# Editing a nanobody against a bacteriophage HNH endonuclease

The target, an HNH endonuclease from an unclassified Caudoviricetes phage: MDYKSKRWLCLRDAILRRDGYRCREASRYGRNEMATTVHHVYPVDDFPGWQWCRWNLIAVSQQAHNSFHDRTTGKLTERGLAWQRRVIPPLDSPPPF

The starting nanobody, or binder: EVQLQASGGGLVQAGGSLRLSCAASRSISDFVAMGWYRQAPGKQRELVASITSVDITYYPDSVKGRFAISRDNAENTVYLQMNSLKPEDTAVYYCNTKLPRRPRFWGQGTQVTVSS

Co-folded model of the target and the binder:
Amino acid sequence: MDYKSKRWLCLRDAILRRDGYRCREASRYGRNEMATTVHHVYPVDDFPGWQWCRWNLIAVSQQAHNSFHDRTTGKLTERGLAWQRRVIPPLDSPPPF
Amino acid sequence: EVQLQASGGGLVQAGGSLRLSCAASRSISDFVAMGWYRQAPGKQRELVASITSVDITYYPDSVKGRFAISRDNAENTVYLQMNSLKPEDTAVYYCNTKLPRRPRFWGQGTQVTVSS
């Protein structure tokens, strides 16, 4: 995905507005943190067919976003995987693998 | 590198059941997802079940309610339980897997034949 593209920047802004510019991870703990980025619950590298799906995107703080990925392996952390348990792909969206 | 070995195919009468196994050469707790596909002669390979590392499953309408995918991390194996089998389920069944940020890996197939 080209994160500099107009398509992505427009989608990113739409997701930030949808989520009220609040970090959805922090909100789960009762905290009100500003969202500064958008996270793919199902990462693009593993699920490229879902990269543009709004249901796959959540607004988060940079700190929350960093907490979803293991820097060494690139794998989702338990915090990142927990979002996959909460976000169920729609029935008409077969996995892209 | 991942090696996948599918087994458990065979001949079964319509209405019967089979359980397919897909054994992996490494821990399946590392996989993003695993899936079962089938290909009948002259047809394209189609997805029949998938499961993510957090146990989110998917089934197309053609098998929903009849097939169930599961995984056993301790045995590094993914299963496909096939119930109420129909002749149209006759195909070679393949498993695949997705590692984080890697291309898919495919196993060799196992033949399932459902007789009338």
């Amino acid at each position: 995905m080209d994160y500099k593209s107009k398509r992505w920047l427009c989608l990113r802004d739409a997701i930030l507005r949808r989520d009220g510019y609040r970090c959805r991870e922090a909100s789960r703990y009762g905290r009100n943190e500003m969202a500064t980025t958008v996270h793919h619950v199902y990462p693009v590298d593993d699920f490229p067919g879902w990269q543009w799906c709004r249901w796959n995107l959540i607004a988060v703080s940079q700190q929350a976003h960093n907490s979803f990925h293991d820097r060494t392996t690139g794998k989702l952390t338990e915090r990142g995987l927990a979002w996959q348990r909460r976000v169920i792909p729609p029935l008409d969206s077969p996995p892209p693998f | 590198e991942v090696q996948l070995q599918a087994s458990g195919g065979g001949l079964v009468q319509a209405g019967g059941s089979l359980r397919l196994s897909c054994a992996a050469s490494r821990s399946i707790s590392d996989f993003v997802a695993m899936g079962w596909y089938r290909q009948a002669p002259g047809k394209q390979r189609e997805l029949v079940a998938s499961i993510t590392s957090v146990d989110i499953t998917y089934y197309p309408d053609s098998v929903k309610g009849r097939f169930a995918i599961s995984r056993d991390n301790a045995e590094n194996t993914v299963y496909l339980q096939m119930n109420s089998l129909k002749p149209e389920d006759t195909a070679v069944y393949y498993c695949n897997t997705k590692l984080p940020r890697r291309p898919r890996f495919w196993g060799q197939g196992t033949q399932v034949t459902v007789s009338s």

The site combined a target loop carrying Asp45, Asp46, Phe47, Pro48 and Trp50, a helical patch of Leu81, Gln84 and Arg85, and a proline-rich tail ending at Phe97. Both chains are numbered sequentially, without an antibody numbering scheme.

At the start, the binder's CDR1 touched the Asp46 loop and Phe97, while CDR2 lay against the helical patch and tail. CDR3 formed salt bridges to the two aspartates and also reached target Lys75 and Phe97. Framework residues added contacts with the tail.

All structures and binding outcomes here were computed, and none was measured. Each variant was made from, and compared with, the best design up to that point, called the working design.

## 1. p.Pro100Lys in CDR3

Introducing p.Pro100Lys brought a large decline in predicted binding. Binder Pro100 had rested against target Lys75, but the variant could not be placed reliably on the target. Lysine may have been repelled by its positive neighbour, and losing proline's ring may also have loosened the loop. Pro100 stayed.

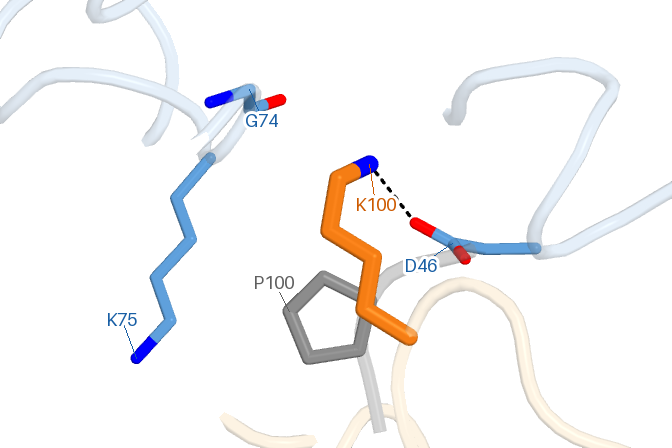
The p.Pro100Lys edit near target Asp46, Gly74 and Lys75, with the old side chain gray, the new one orange and target residues blue. Each close-up shows one of several predicted models, with close polar atoms joined by dashes; the text follows the consensus of the predictions, so the two can differ.

## 2. p.Arg104Thr in CDR3

The p.Arg104Thr edit was likely a wash for predicted binding. Binder Arg104 had lain against target Phe97 and hydrogen-bonded to its backbone, whereas the shorter threonine only grazed that residue. Losing these contacts cost little, which suggested that they were peripheral. The working design was unchanged.

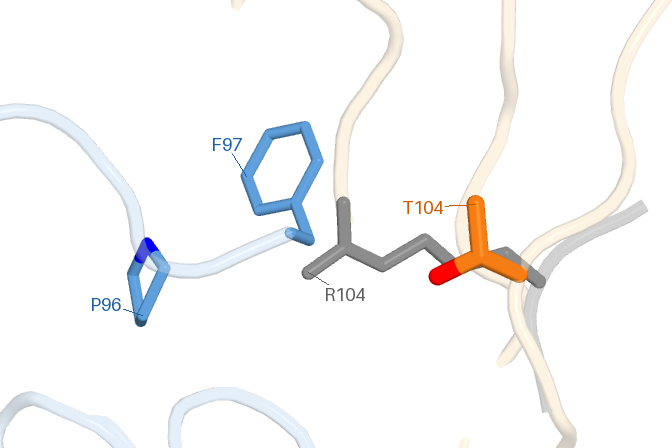
The p.Arg104Thr edit beside target Pro96 and Phe97.

## 3. p.Arg104Tyr in CDR3

On a quick pass, p.Arg104Tyr seemed binding-neutral in the prediction. Tyrosine preserved the packing against target Phe97 and made a backbone hydrogen bond to Pro96 instead of Phe97. Elsewhere, binder Lys98 stopped packing against target Asp46. With long, small and aromatic side chains all faring alike, position 104 looked permissive, and arginine was retained.

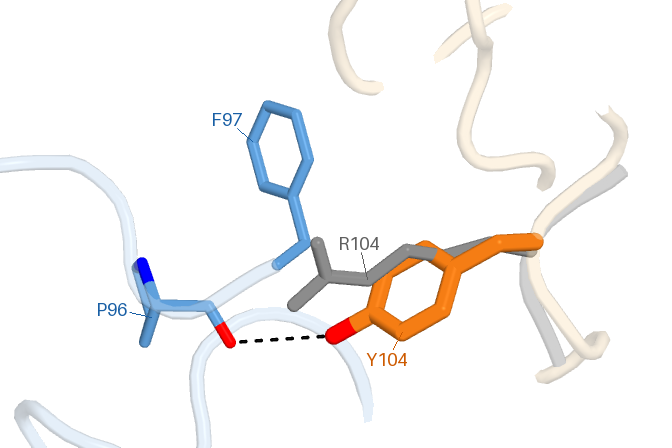
The p.Arg104Tyr edit beside target Pro96 and Phe97.

## 4. p.Asp30Arg in CDR1

Predicted affinity was compromised by p.Asp30Arg. Binder Asp30 had only brushed target Lys75, and with arginine the binding arrangement became uncertain. Charges act beyond direct contact, so turning a negative residue positive near that lysine may have replaced attraction with repulsion. The edit was dropped.

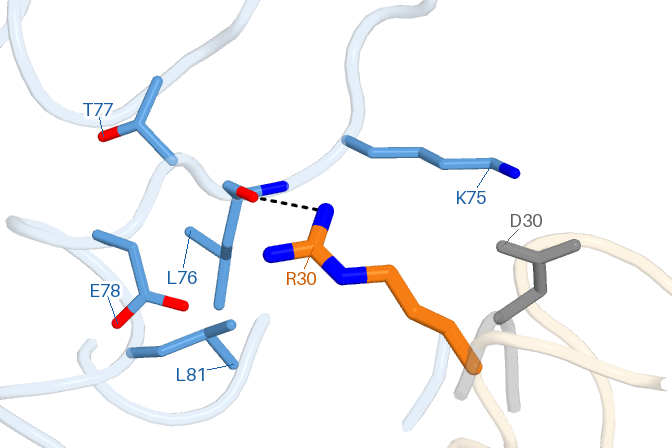
The p.Asp30Arg edit with target Lys75, Leu76, Thr77, Glu78 and Leu81.

## 5. p.Leu99Trp in CDR3

The p.Leu99Trp substitution reduced modelled affinity for the target. Binder Leu99 had made only glancing contact with target Asp46, and the variant yielded no dependable model of the complex. The contacts did not explain the loss, although the bulky indole ring could have disturbed the shape of CDR3. Leucine remained.

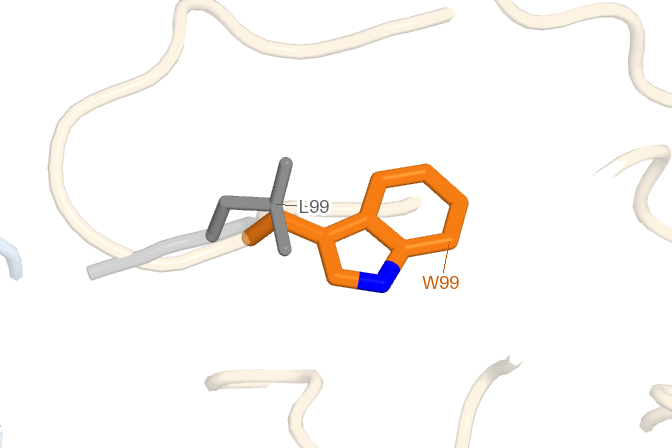
The p.Leu99Trp edit, with no target residue close enough to be drawn.

## 6. p.Arg101Lys in CDR3

Introducing p.Arg101Lys gave no real shift in predicted binding. Like arginine, the binder's new lysine packed against target Asp45, formed a salt bridge with it and kept a backbone hydrogen bond to Asp46. Either long, positive side chain apparently suited this acidic spot. The working design kept Arg101.

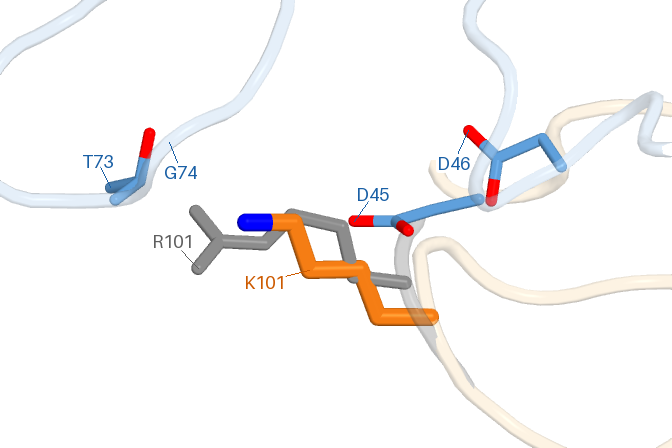
The p.Arg101Lys edit with target Asp45, Asp46, Thr73 and Gly74.

## 7. p.Arg101Gly in CDR3

The p.Arg101Gly edit was a likely setback for predicted binding. The binder's backbone hydrogen bond to target Asp46 survived, as it needed no side chain, but the packing and salt bridge with Asp45 disappeared. Set beside the lysine variant, this suggested that the charged side chain contributed, though glycine's flexibility may also have hurt. The edit was not kept.

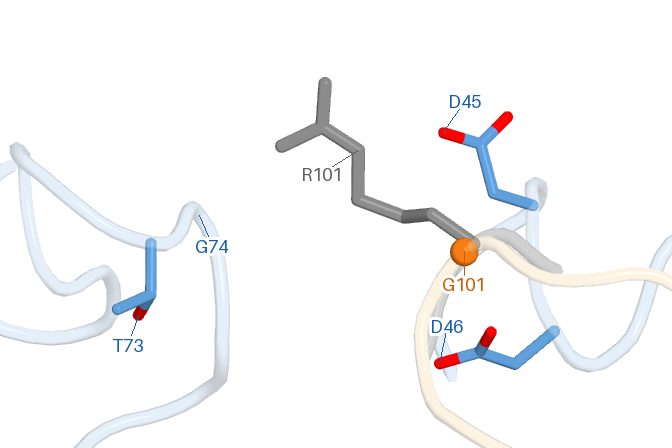
The p.Arg101Gly edit with target Asp45, Asp46, Thr73 and Gly74.

## 8. p.Val54Leu in CDR2

At first pass, p.Val54Leu seemed to hurt modelled binding. Binder Val54 had nestled against target Leu81, Gln84 and Arg85, while the leucine variant found no convincing position on the target. Both residues are hydrophobic, so shape was the likelier cause: leucine is longer and branches farther from the backbone. Valine stayed.

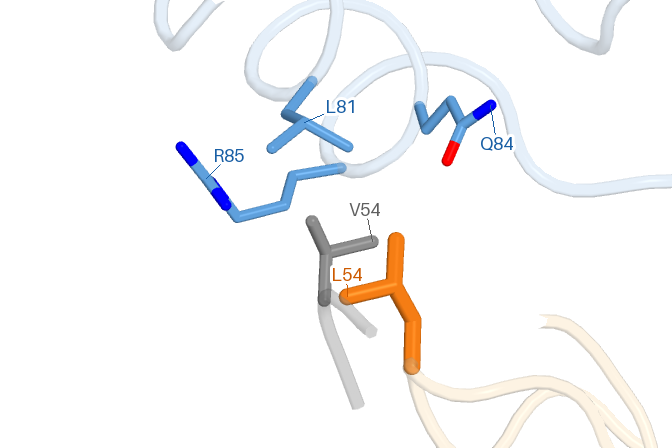
The p.Val54Leu edit against target Leu81, Gln84 and Arg85.

## 9. p.Arg101Glu in CDR3

Predicted affinity was severely compromised by p.Arg101Glu. The edit put a negative charge where binder Arg101 had paired with target Asp45, and the complex could no longer be modelled with confidence. The variants here fitted an electrostatic explanation: keeping the positive charge was tolerated, removing it hurt, and reversing it hurt more. The starting sequence remained the working design.

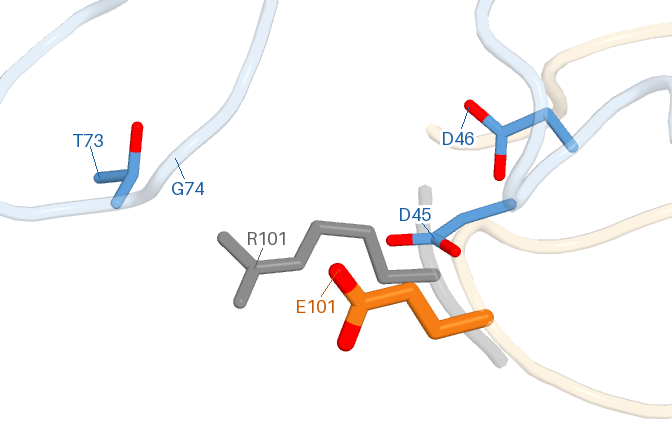
The p.Arg101Glu edit with target Asp45, Asp46, Thr73 and Gly74.

## 10. p.Lys98Arg in CDR3

The p.Lys98Arg substitution enhanced predicted affinity for the target. Binder Lys98 had packed against target Asp46 and formed a salt bridge with it. Arginine instead hydrogen-bonded to the backbones of Asp45 and Asp46 and packed against both Asp46 and Phe97. Its broad, flat guanidinium group offers more hydrogen-bond donors than lysine's amine and may have helped it span the loop and tail.

Other contacts rearranged too. Binder Leu47 moved from target Pro95 to Phe97, and binder Ile56 from target Ile88 to Pro89. Binder Thr52 gained target Phe47, while binder Tyr37 lost its hydrogen bond to Phe97. The benefit may therefore have been spread across the interface. This variant became the working design.

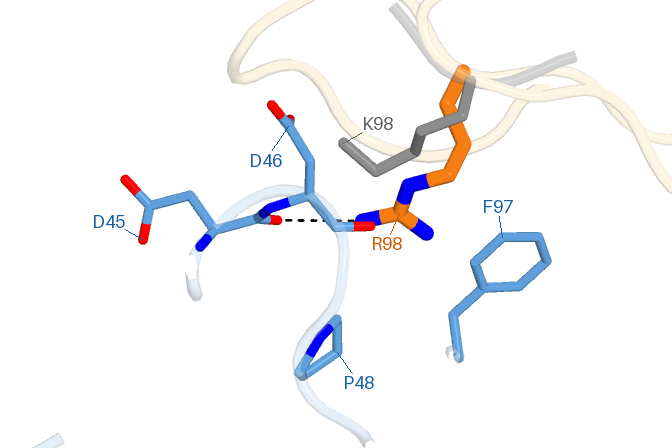
The p.Lys98Arg edit with target Asp45, Asp46, Pro48 and Phe97.

## 11. p.Pro100Arg in CDR3

Introducing p.Pro100Arg produced a steep decline in computed binding. The binder's new arginine kept proline's contact with target Lys75 and added a salt bridge to Asp46 and a hydrogen bond to the Gly74 backbone. Elsewhere some contacts returned, but binder Leu47, Tyr58 and Lys64 lost their respective contacts with target Phe97, Pro96 and Leu91.

The local gains apparently failed to offset this rearrangement along the tail. As with lysine, a positive charge beside target Lys75 or the loss of proline's rigidity may have contributed. The edit was discarded.

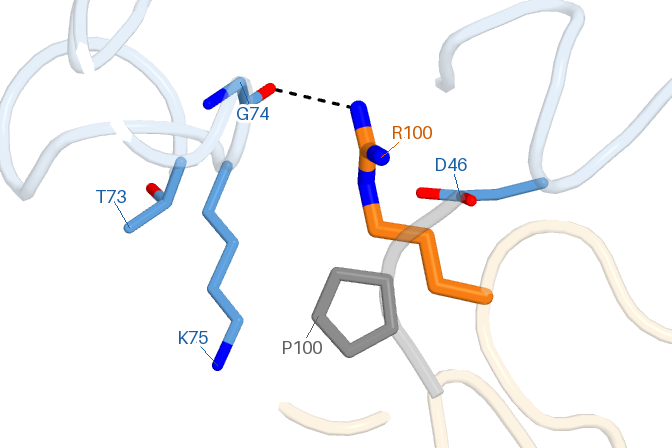
The p.Pro100Arg edit with target Asp46, Thr73, Gly74 and Lys75.

## 12. p.Tyr58Trp in CDR2

The p.Tyr58Trp edit was likely a major setback for predicted binding. Binder Tyr58 had covered target Pro94, Pro95 and Pro96. Tryptophan reached only the first two, though it hydrogen-bonded to the Leu91 backbone.

Binder Leu47 and Ile56 reverted to their starting partners, binder Thr52 lost target Phe47, and binder Arg104 regained its hydrogen bond to target Phe97. In this setting, the larger ring seemed to undo much of the packing that had arrived with Arg98. The working design kept Tyr58.

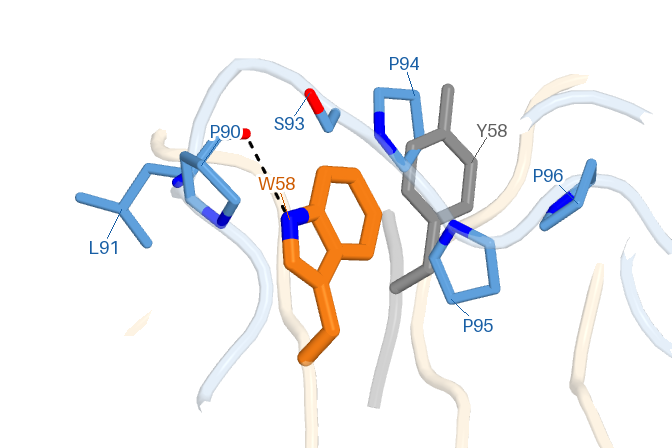
The p.Tyr58Trp edit along target Pro90, Leu91 and Ser93 through Pro96.

## 13. p.Ser50Val in CDR2

A quick pass on p.Ser50Val suggested that it helped predicted binding. Binder Ser50 had touched target Phe97, and valine packed against both Pro96 and Phe97. Replacing a small polar group with a compact hydrophobic one plausibly gave these two nonpolar rings a better surface to rest on. Val50 joined Arg98 in the working design.

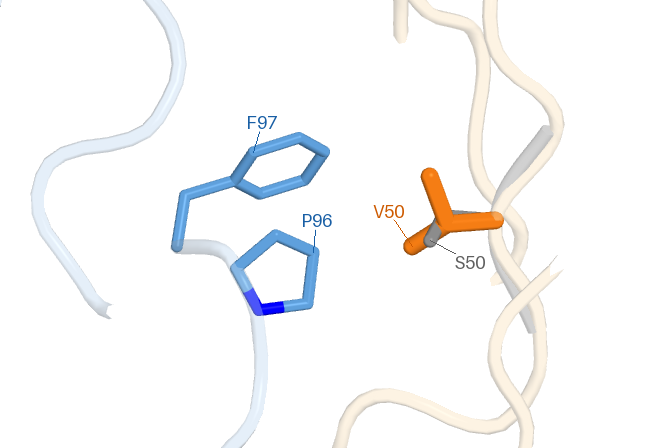
The p.Ser50Val edit against target Pro96 and Phe97.

## 14. p.Tyr58Trp in CDR2, with Val50 present

Predicted affinity was improved by p.Tyr58Trp on this background. The binder's tryptophan retained tyrosine's contacts with target Pro94, Pro95 and Pro96, reached target Trp50, and hydrogen-bonded to the backbones of Ser93 and Pro94. Aromatic faces generally pack well against proline rings.

The only sequence difference from variant 12 was binder Val50, so the effect of tryptophan depended on that residue. Valine may have held the end of the tail where the larger ring could fit against it. Trp58 was carried forward.

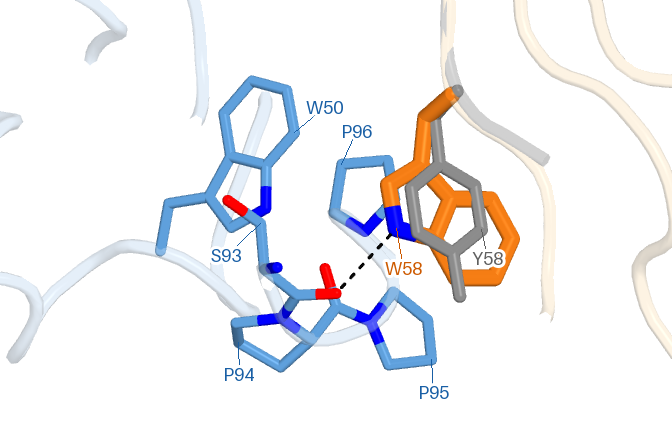
The p.Tyr58Trp edit with target Trp50 and Ser93 through Pro96.

## 15. p.Arg98Tyr in CDR3

The p.Arg98Tyr substitution sharply reduced expected affinity for the target. In the working design, binder Arg98 now packed against target Pro48 and Phe97, but with tyrosine no trustworthy binding arrangement emerged. A rigid, uncharged ring probably could not match arginine's flexible reach or its charge near the acidic loop. Since lysine had also fared less well, charge alone seemed insufficient. Arg98 stayed.

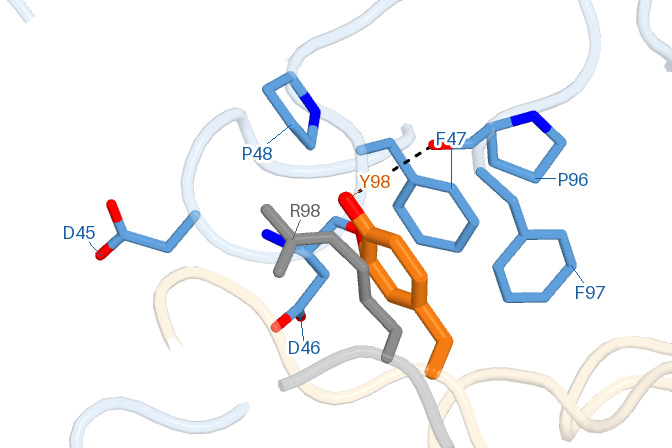
The p.Arg98Tyr edit with target Asp45 through Pro48, Pro96 and Phe97.

## 16. p.Val50Phe in CDR2

Introducing p.Val50Phe led to a large decline in predicted binding. Binder Val50 had packed against target Pro96 and Phe97. Phenylalanine touched target Phe47, Trp50, Pro95 and Phe97, but lost Pro96, and the binder shifted on the target.

Some starting contacts returned, while binder Leu47, Thr52 and Trp58 lost their respective contacts with target Phe97, Phe47 and Trp50. The ring was probably too large for a space that valine filled well, and it displaced its neighbours. Valine was retained.

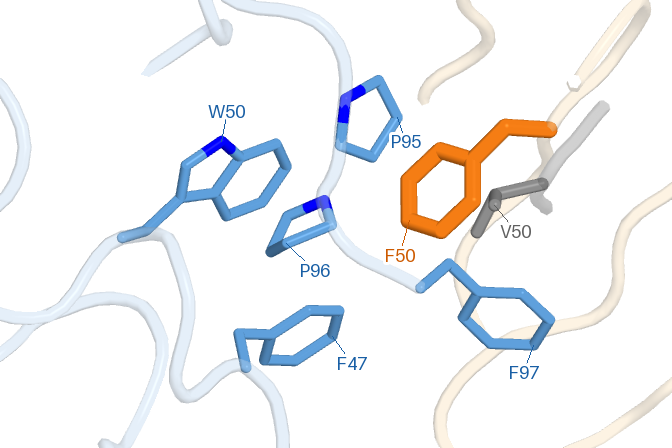
The p.Val50Phe edit with target Phe47, Trp50, Pro95, Pro96 and Phe97.

## 17. p.Pro100Arg in CDR3, with Val50 and Trp58 present

The p.Pro100Arg edit was likely a wash for predicted binding on this background. Neither proline nor arginine made a lasting contact with the target, although binder Ala33 lost its packing against target Phe97. Position 100 no longer rested on target Lys75, which may explain why the penalty seen in variant 11 was absent. The working design kept Pro100.

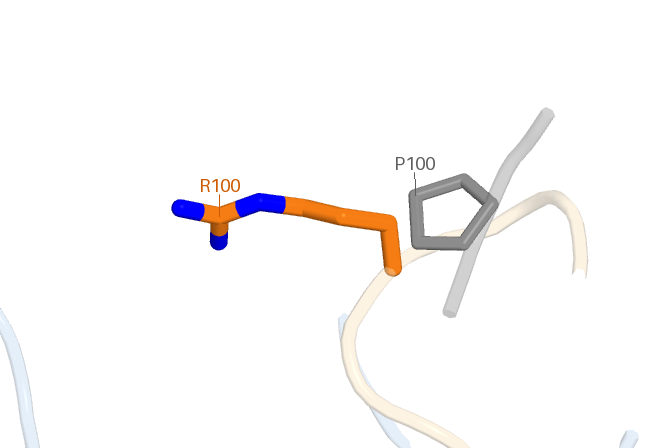
The p.Pro100Arg edit, with the previous binder laid onto the new pose and no target residue close enough to be drawn.

## The final design

The best design overall combined p.Ser50Val, p.Tyr58Trp and p.Lys98Arg. It was predicted to bind far better than the start, and its interface was modelled with confidence.

Its sequence: EVQLQASGGGLVQAGGSLRLSCAASRSISDFVAMGWYRQAPGKQRELVAVITSVDITWYPDSVKGRFAISRDNAENTVYLQMNSLKPEDTAVYYCNTRLPRRPRFWGQGTQVTVSS

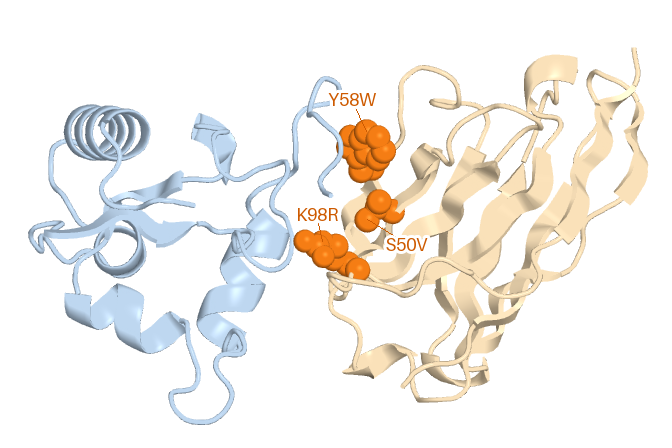
The final complex, with the target pale blue, the binder pale orange and the side chains that differ from the start as orange spheres.

## What this target wants from a binder

The predictions favored close packing along the target's proline-rich tail. At binder position 50, that meant a compact hydrophobic valine against target Pro96 and Phe97. With valine present, position 58 favored tryptophan, which covered the prolines, reached target Trp50 and hydrogen-bonded to the tail's backbone. Position 98 favored a long, positive arginine, which ended up against target Pro48 and Phe97, and position 54 favored valine against the helical patch.

Several untested binder residues supported this core. Val32 touched target Asp46, Ala33 and Thr52 met Phe47, and Ala33 and Leu47 flanked Phe97. Binder Ile56 rested on target Pro89, and binder Lys64 hydrogen-bonded to the target's Leu91 backbone.

In the starting arrangement, binder position 101 favored a positive side chain near target Asp45 and position 104 was tolerant, though neither was among the final contacts. The predictions disfavored glycine or glutamate at 101, and positive replacements at 30 or 100 while those positions lay beside target Lys75. They also disfavored phenylalanine at 50, leucine at 54, tyrosine at 98, tryptophan at 99, and tryptophan at 58 while 50 was still serine. Extra contacts were favored only when the surrounding packing could accommodate them.